Binder substitutions against the transcriptional regulator FixK

The target is FixK from Urinicoccus, possibly a single domain of it: MLFSGLSPEEFQDFILWSKAMTQVYGPGQAIFQEGQEALDIYVLLRGRVEVDQLSPSGRRTVVAHFSQEHSIFGEVYALLAIPFDYSAWAKEESVILKIPAQAVLRTLGNKSQEKIAKNLVWLLASKAYTLNQKLMVQTAPSLREKILMDLAQRQKDGQVVLDFSREKWAEILAVPRPSLSRELSKMQEDGLISIDRRTISLLNEIL

The starting minibinder is: DIEYFYFIVRNEDGVLVLFIAFDEDETFEEREESFERFLERYREYHPENFKDDEDFERFRKGMLPDFRRVMEEHFRRERR

Backbone model:
Amino acid sequence: MLFSGLSPEEFQDFILWSKAMTQVYGPGQAIFQEGQEALDIYVLLRGRVEVDQLSPSGRRTVVAHFSQEHSIFGEVYALLAIPFDYSAWAKEESVILKIPAQAVLRTLGNKSQEKIAKNLVWLLASKAYTLNQKLMVQTAPSLREKILMDLAQRQKDGQVVLDFSREKWAEILAVPRPSLSRELSKMQEDGLISIDRRTISLLNEIL
Amino acid sequence: DIEYFYFIVRNEDGVLVLFIAFDEDETFEEREESFERFLERYREYHPENFKDDEDFERFRKGMLPDFRRVMEEHFRRERR
């Protein structure tokens, strides 16, 4: 998380010299809106935030929720200096830290700024890695390949234990649930996998 | 481990929030000293928030009881 490895003094120094500001938002209040200039990195200290985007049909589509302490949002737009193309709303009373992006981007040579910058690089790298894994699955040339690739990314010792339903899995793979069920049956018949309740075993030494 | 606290002050002028961290091993007295040093530094970085020395002193004196109450409750929970 963003403050990892900072002592209390380093953290307090960063808060002060960065001019970070903490703000309280009430239920339904906008934290930022589509088109707004992105100047700050947002950190959720308490509460619940919902992110939505206006669809081509004119409806608001919810694209993310944040409720975990120290969740970061809006940072990509602030770091790239591009306007937001989605809006963030407080769903309950929320306490949010706003850190000027310029404070994070400046080279000051002090330890608190250096540690924050290192942590941010790790957070962005982790997000990029996760997105790349999802993209590999989504761009697979067939449903069978999507399933195999998703299983390969999740497997441990040739087995995958899924903690979600087939409907949720179909949603993750962006395919109809009946299509997923049919393909899983075919793959099991073909000897590629074995399914036992929520455990799926990879049988063919898939490379 | 680092413990994070925030203090929300609501008055007729608006809402002020102070966000502060302590090491979990720090005693109540050590945290109080750190908090007082933080308030002095806060004024240095936010001089626009205080009209004069008297205004800051009222702010400081008003914050200490709230700080002590929050910390007393925190340490009571830790003993359980």

All structures and binding effects described here are computed predictions, not experimental measurements.

How does the starting design fare with leucine in place of Ile8 and lysine in place of Glu26?

Result: The mutant ranks worse and is set aside. On the binder's first strand, Ile8 grazes target Val24 and Arg46, while leucine grazes only Val24. Loop position 26 has no lasting target contact either way, and binder Asp23 gains one with target Pro8. These small shifts do not explain the decline.

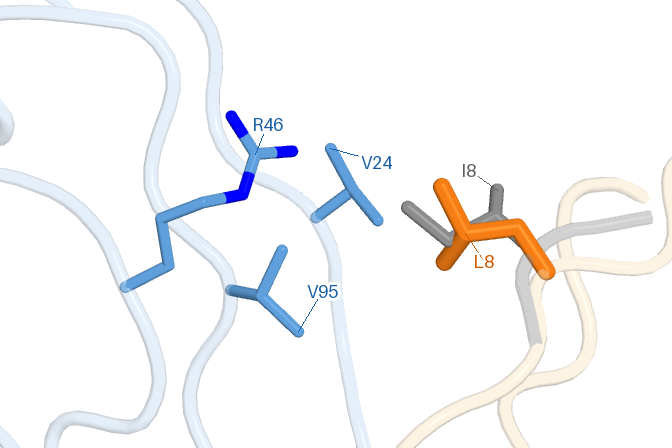
Leucine in place of Ile8 is shown near target Val24, Arg46 and Val95, with the old side chain gray, the new one orange and target residues blue. Only one of the repeated predictions is pictured each time, with dashes for its possible hydrogen bonds; the discussion ignores those that don't recur across predictions.

What follows from leucine in place of Ile2 and alanine in place of Arg41?

Result: Predicted affinity is about the same, so the starting design stays. Leu2 extends beyond target Pro8 to Leu6, Ser7 and Phe11, while Ala41, in the first helix, loses the salt bridge to target Asp13 and most contact with Leu16. Binder Asp23 also replaces Ala21 against Pro8. Gains and losses may cancel.

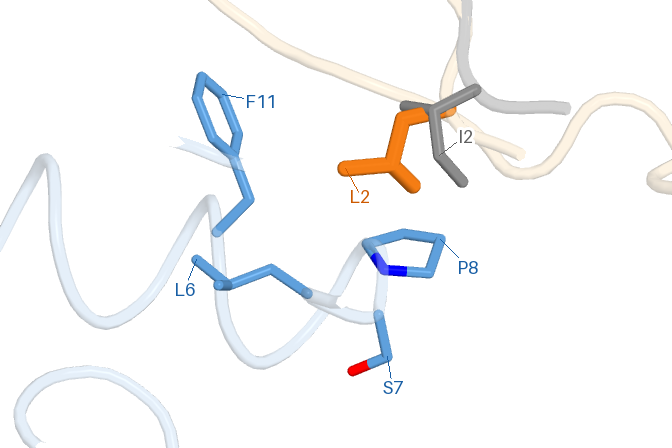
Leucine in place of Ile2 is shown with target Leu6, Ser7, Pro8 and Phe11.

What does tyrosine in place of His46 do?

Result: It is predicted to improve binding, and this mutant becomes the working design. Histidine in this binder loop rests against target Lys19. Tyrosine keeps that contact and reaches Met21, and its larger, less polar ring plausibly suits these long side chains.

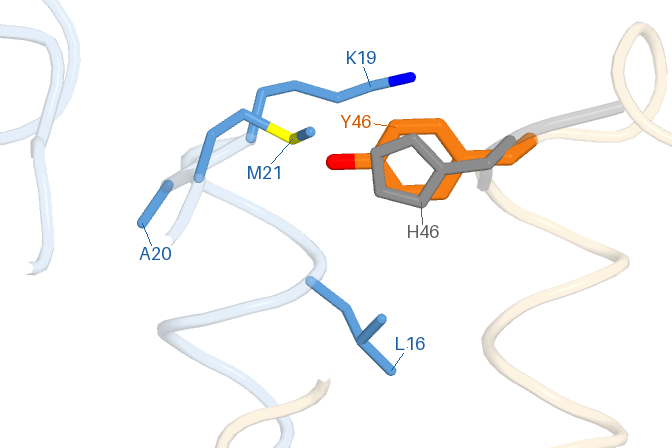
Tyrosine in place of His46 is shown with target Leu16, Lys19, Ala20 and Met21.

How does proline in place of Asp23 compare?

Result: The mutant ranks worse and is dropped. Aspartate on the binder's second strand only brushes target Pro8, whereas proline sits against it. Closer contact does not explain the outcome, but proline restricts the backbone and lacks an amide hydrogen, which may disturb the strand.

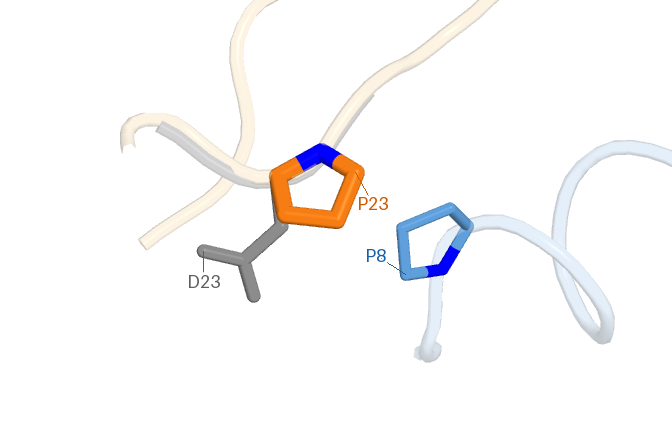
Proline in place of Asp23 is shown with target Pro8.

What happens with leucine in place of both Val17 and Ala21?

Result: Predicted affinity is far lower, and neither is kept. In the working design, these second-strand residues meet the target: Val17 at Thr22, and Ala21 at Pro8 and Phe11, with a backbone hydrogen bond to Gln12. The mutant cannot be placed reliably on the target. Crowding is plausible, but either substitution could be responsible.

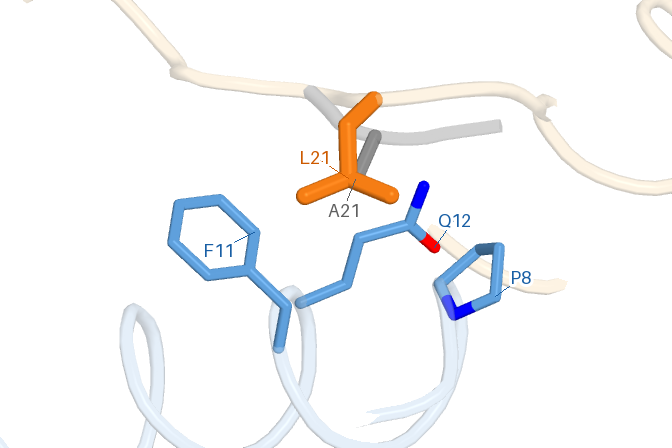
Leucine in place of Ala21 is shown with target Pro8, Phe11 and Gln12.

What about serine in place of Ala21?

Result: Serine is predicted to destabilize the complex, so alanine stays. Contact with target Phe11 survives, but the Pro8 contact and the backbone hydrogen bond to Gln12 disappear. Together with the leucine mutant, this suggests a snug site for a small, nonpolar side chain.

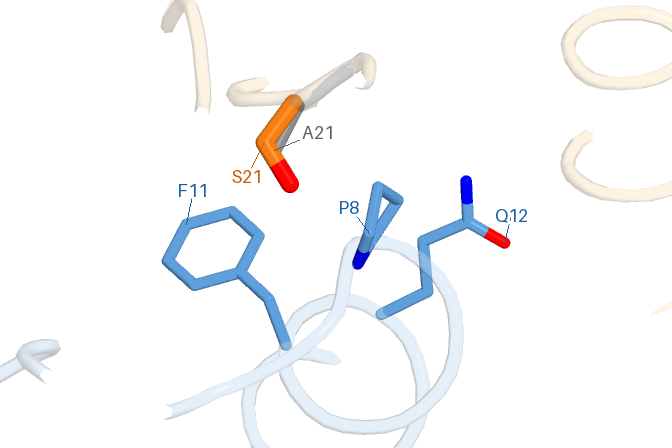
Serine in place of Ala21 is shown with target Pro8, Phe11 and Gln12.

What is the effect of arginine in place of Ile8 and methionine in place of Tyr46?

Result: The pair ranks better and enters the working design. Arg8 trades contact with target Val24 for a salt bridge to Glu93, although it lies near the target's similarly charged Arg46. Binder Met46 keeps target Lys19 but loses Met21. The salt bridge is a plausible benefit, though this mutant cannot separate the substitutions.

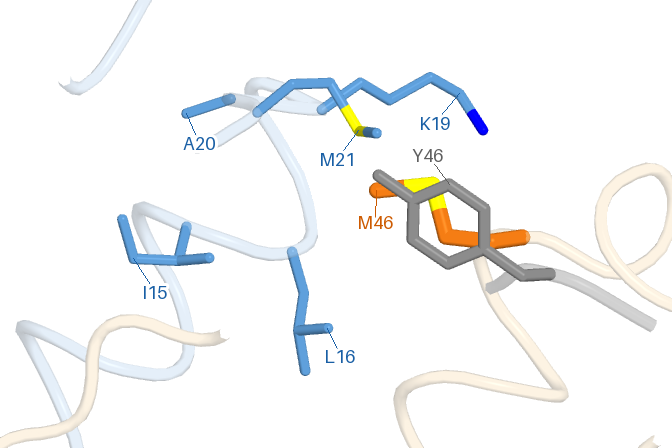
Methionine in place of Tyr46 is shown with target Ile15, Leu16, Lys19, Ala20 and Met21.

How do serine in place of Ile2 and alanine in place of Tyr6 perform?

Result: Predicted binding is essentially unchanged, and neither is adopted. Ser2 exchanges contact with target Pro8 for a hydrogen bond to the Leu6 backbone. Ala6, on the first strand, loses tyrosine's contacts with target Arg46 and Val95. The ring may be dispensable, or the new hydrogen bond may compensate.

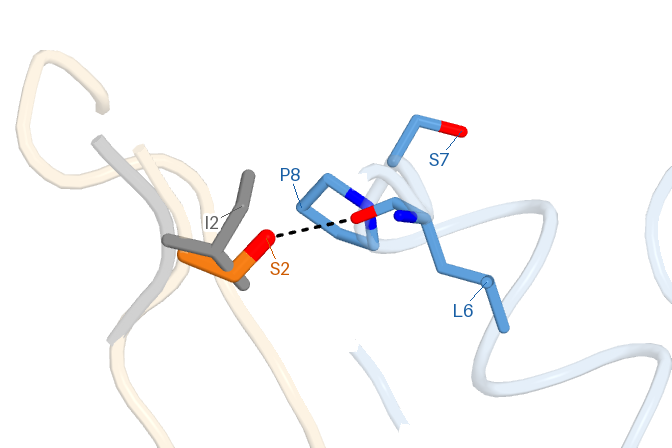
Serine in place of Ile2 is shown with target Leu6, Ser7 and Pro8.

What does valine in place of Ile20 do?

Result: The mutant ranks about level, so Ile20 stays. Isoleucine on the second strand skims target Phe11 and Gln12, while valine settles against Gln12. Both are branched and nonpolar, and their difference seems to matter little here.

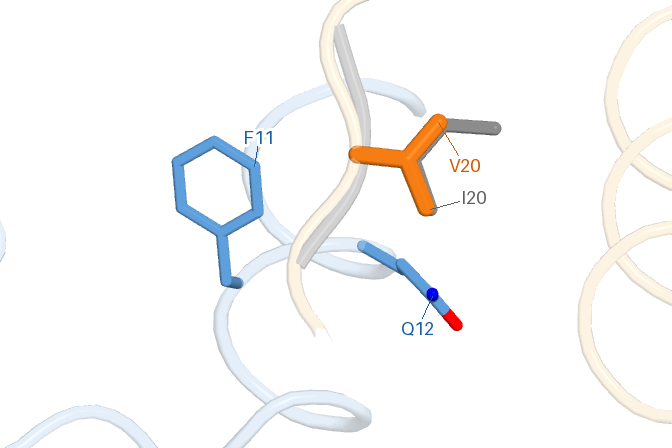
Valine in place of Ile20 is shown with target Phe11 and Gln12.

What comes of leucine in place of Tyr6 and glycine in place of Phe22?

Result: The pair is predicted to impair binding severely and is discarded. Tyr6 contacts target Arg46 and Val95, and Phe22 grazes Pro8, but the mutant's position is too uncertain to assign contacts. Since alanine was tolerated at position 6, suspicion falls on glycine, which could loosen the second strand, though that is unproven.

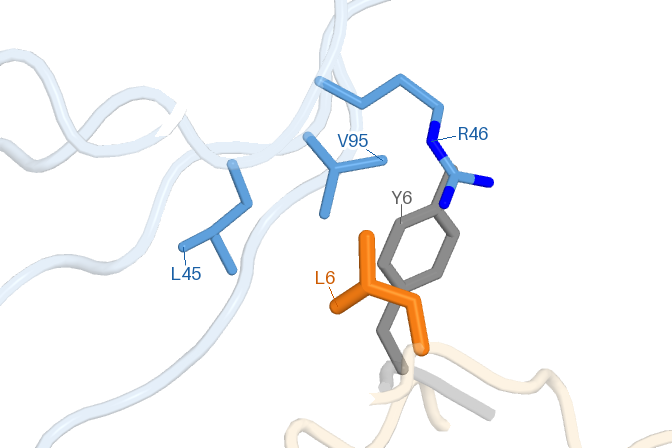
Leucine in place of Tyr6 is shown with target Leu45, Arg46 and Val95.

How does threonine in place of Tyr6 compare?

Result: Predicted affinity is higher, and Thr6 joins the working design. Tyrosine lies against target Arg46 and Val95, whereas threonine only brushes Leu45 and Val95. The contacts do not explain the gain. Threonine's branched side chain favors strands, which might help the binder hold its shape.

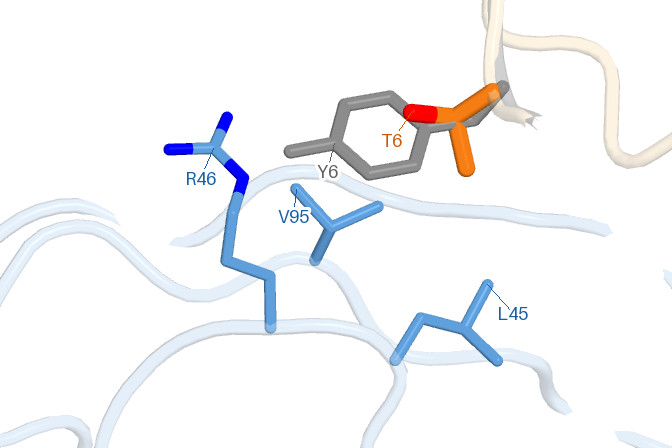
Threonine in place of Tyr6 is shown with target Leu45, Arg46 and Val95.

What happens with leucine in place of Tyr4, histidine in place of Arg8 and leucine in place of Ile20?

Result: The mutant ranks far worse and is set aside. On the first strand, Leu4 keeps target Phe11 and His70 but loses Phe3, and His8 gives up the Glu93 salt bridge, merely grazing Arg46 and Val95. Leu20 skims Phe11 and Gln12 as isoleucine does. New contacts elsewhere, with target Ser7, Thr22 and Val24, apparently cannot offset the lost ring and charge.

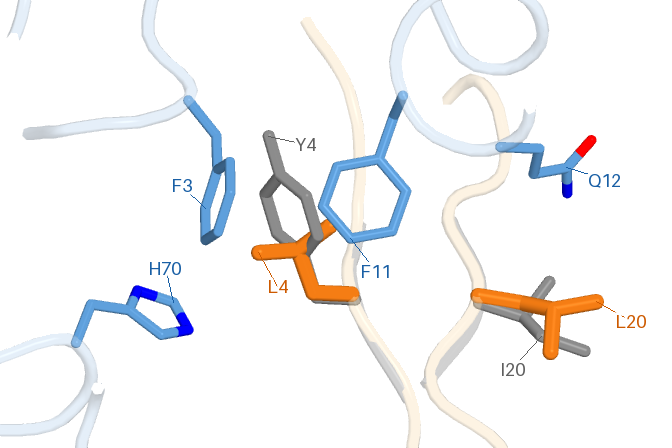
Leucines in place of Tyr4 and Ile20 are shown with target Phe3, Phe11, Gln12 and His70.

What does tyrosine in place of Met46 do?

Result: The ranking hardly moves, and Met46 stays. Both residues lie against target Lys19, and binder Ile20 gains contact with Gln12. Their near equivalence suggests that Arg8 supplied the earlier gain it shared with Met46, although position 6 has since changed.

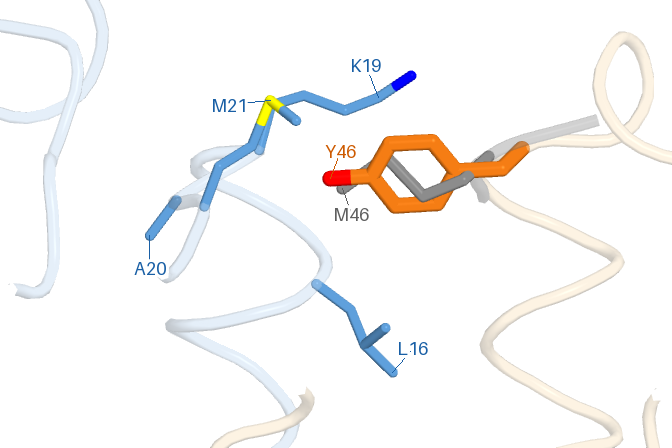
Tyrosine in place of Met46 is shown with target Leu16, Lys19, Ala20 and Met21.

How does the design fare with leucine in place of both Val15 and Ile20, plus alanine in place of Glu33?

Result: The combination is predicted to stabilize the complex and becomes the working design. On the second strand, Leu15 reaches target Val24, where valine had no lasting contact, and Leu20 fits against Gln12. Helix position 33 stays off the target, while binder Phe38 gains Ile15. Broader nonpolar contact may explain the improvement, but no substitution earns individual credit.

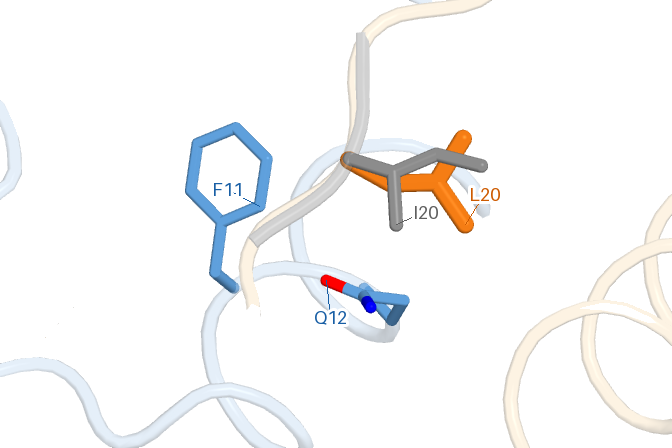
Leucine in place of Ile20 is shown with target Phe11 and Gln12.

What follows from histidine in place of Arg8 and glutamine in place of Phe38?

Result: Predicted affinity is much lower, and both are rejected. His8 loses the salt bridge to target Glu93. In the first helix, Gln38 keeps target Gln12, adding a hydrogen bond involving backbone, but loses Ile15 and Leu16, nonpolar residues likely better suited to phenylalanine. Binder Phe19 also loses target Phe3, and Leu20 and Ala21 lose their links to Gln12. Either substitution could contribute.

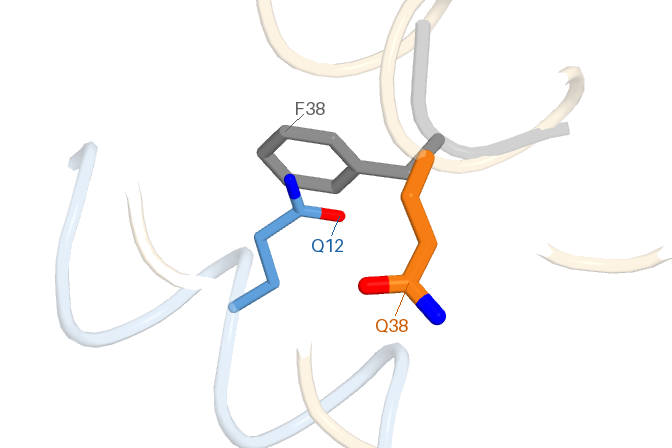
Glutamine in place of Phe38 is shown with target Gln12, with the old binder laid onto the new pose.

What is the effect of tyrosine in place of Leu18 and leucine in place of Phe19?

Result: This second-strand pair ranks far worse and is not kept. Tyr18 loses leucine's light touch on target Thr22. Leu19 retains target Phe11, Leu45 and Leu97 but misses Phe3, while binder Leu20 loses Gln12 and Phe38 loses Ile15. Binder Asp23 gains target Pro8. Leucine may underfill the hydrophobic patch, though Tyr18 could also be responsible.

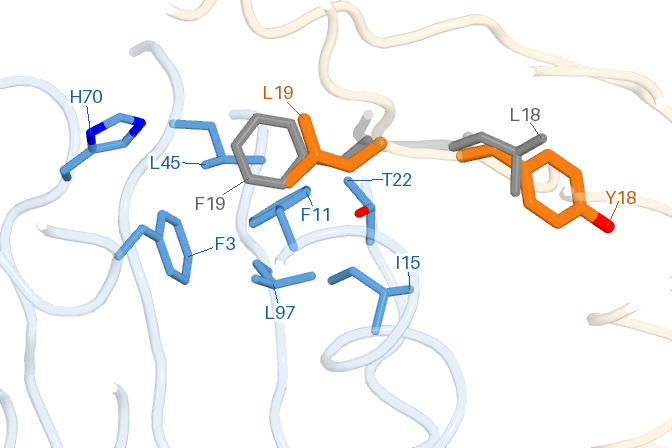
Leucine in place of Phe19 and tyrosine in place of Leu18 are shown with target residues including Phe3, Phe11, Thr22, Leu45 and Leu97.

How do isoleucine in place of Val17 and isoleucine in place of Glu48 perform?

Result: They are predicted to impair binding greatly, and the working design stands. Ile17 extends beyond target Thr22 to Gln23 and Val24, but Ile48, in a loop, loses glutamate's salt bridge to target Lys19. That loss may matter, as may crowding at position 17, since both mutants enlarging it fare badly.

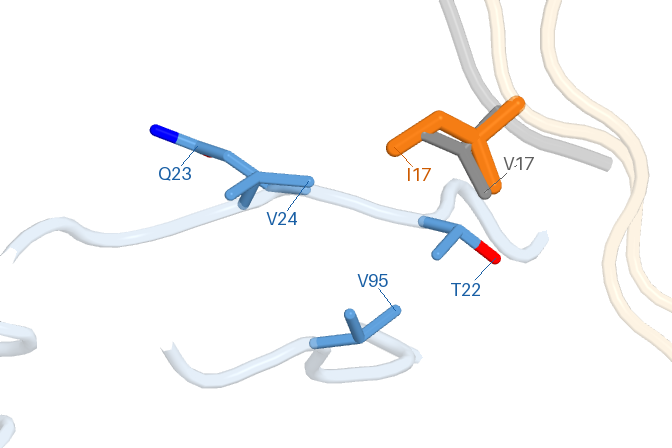
Isoleucine in place of Val17 is shown with target Thr22, Gln23, Val24 and Val95.

The best design carries Thr6, Arg8, Leu15, Leu20, Ala33 and Met46, and ranks far better than the start, with a confidently predicted interface: DIEYFTFRVRNEDGLLVLFLAFDEDETFEEREASFERFLERYREYMPENFKDDEDFERFRKGMLPDFRRVMEEHFRRERR

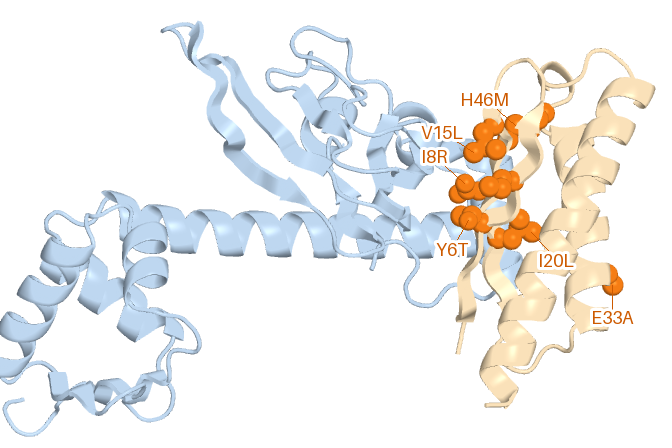
The final complex is shown with the target pale blue, the binder pale orange and side chains that differ from the start as orange spheres.

The predictions favor aromatic residues over the target's hydrophobic surface: binder Tyr4 against Phe3, Phe11 and His70, Phe19 against Phe3, Phe11, Leu45 and Leu97, and Phe38 against Gln12, Ile15 and Leu16. Binder Tyr42 and Tyr45 also cover Leu16, though neither was varied. Position 21 favors small, nonpolar alanine beside target Pro8 and Phe11.

Around this core, the favored design pairs binder Arg8 with target Glu93, Arg41 with Asp13 and Glu48 with Lys19. It has threonine at position 6, methionine or equally tyrosine at 46, and aliphatic side chains at 15, 17 and 20, against target Val24, Thr22 and Gln12 respectively.

The predictions disfavor serine at 21 and proline at 23. With less certainty, because the substitutions came in combination, they disfavor enlarging 17 or 21, replacing the rings at 4, 19, 22 or 38, and removing the charges at 8 or 48.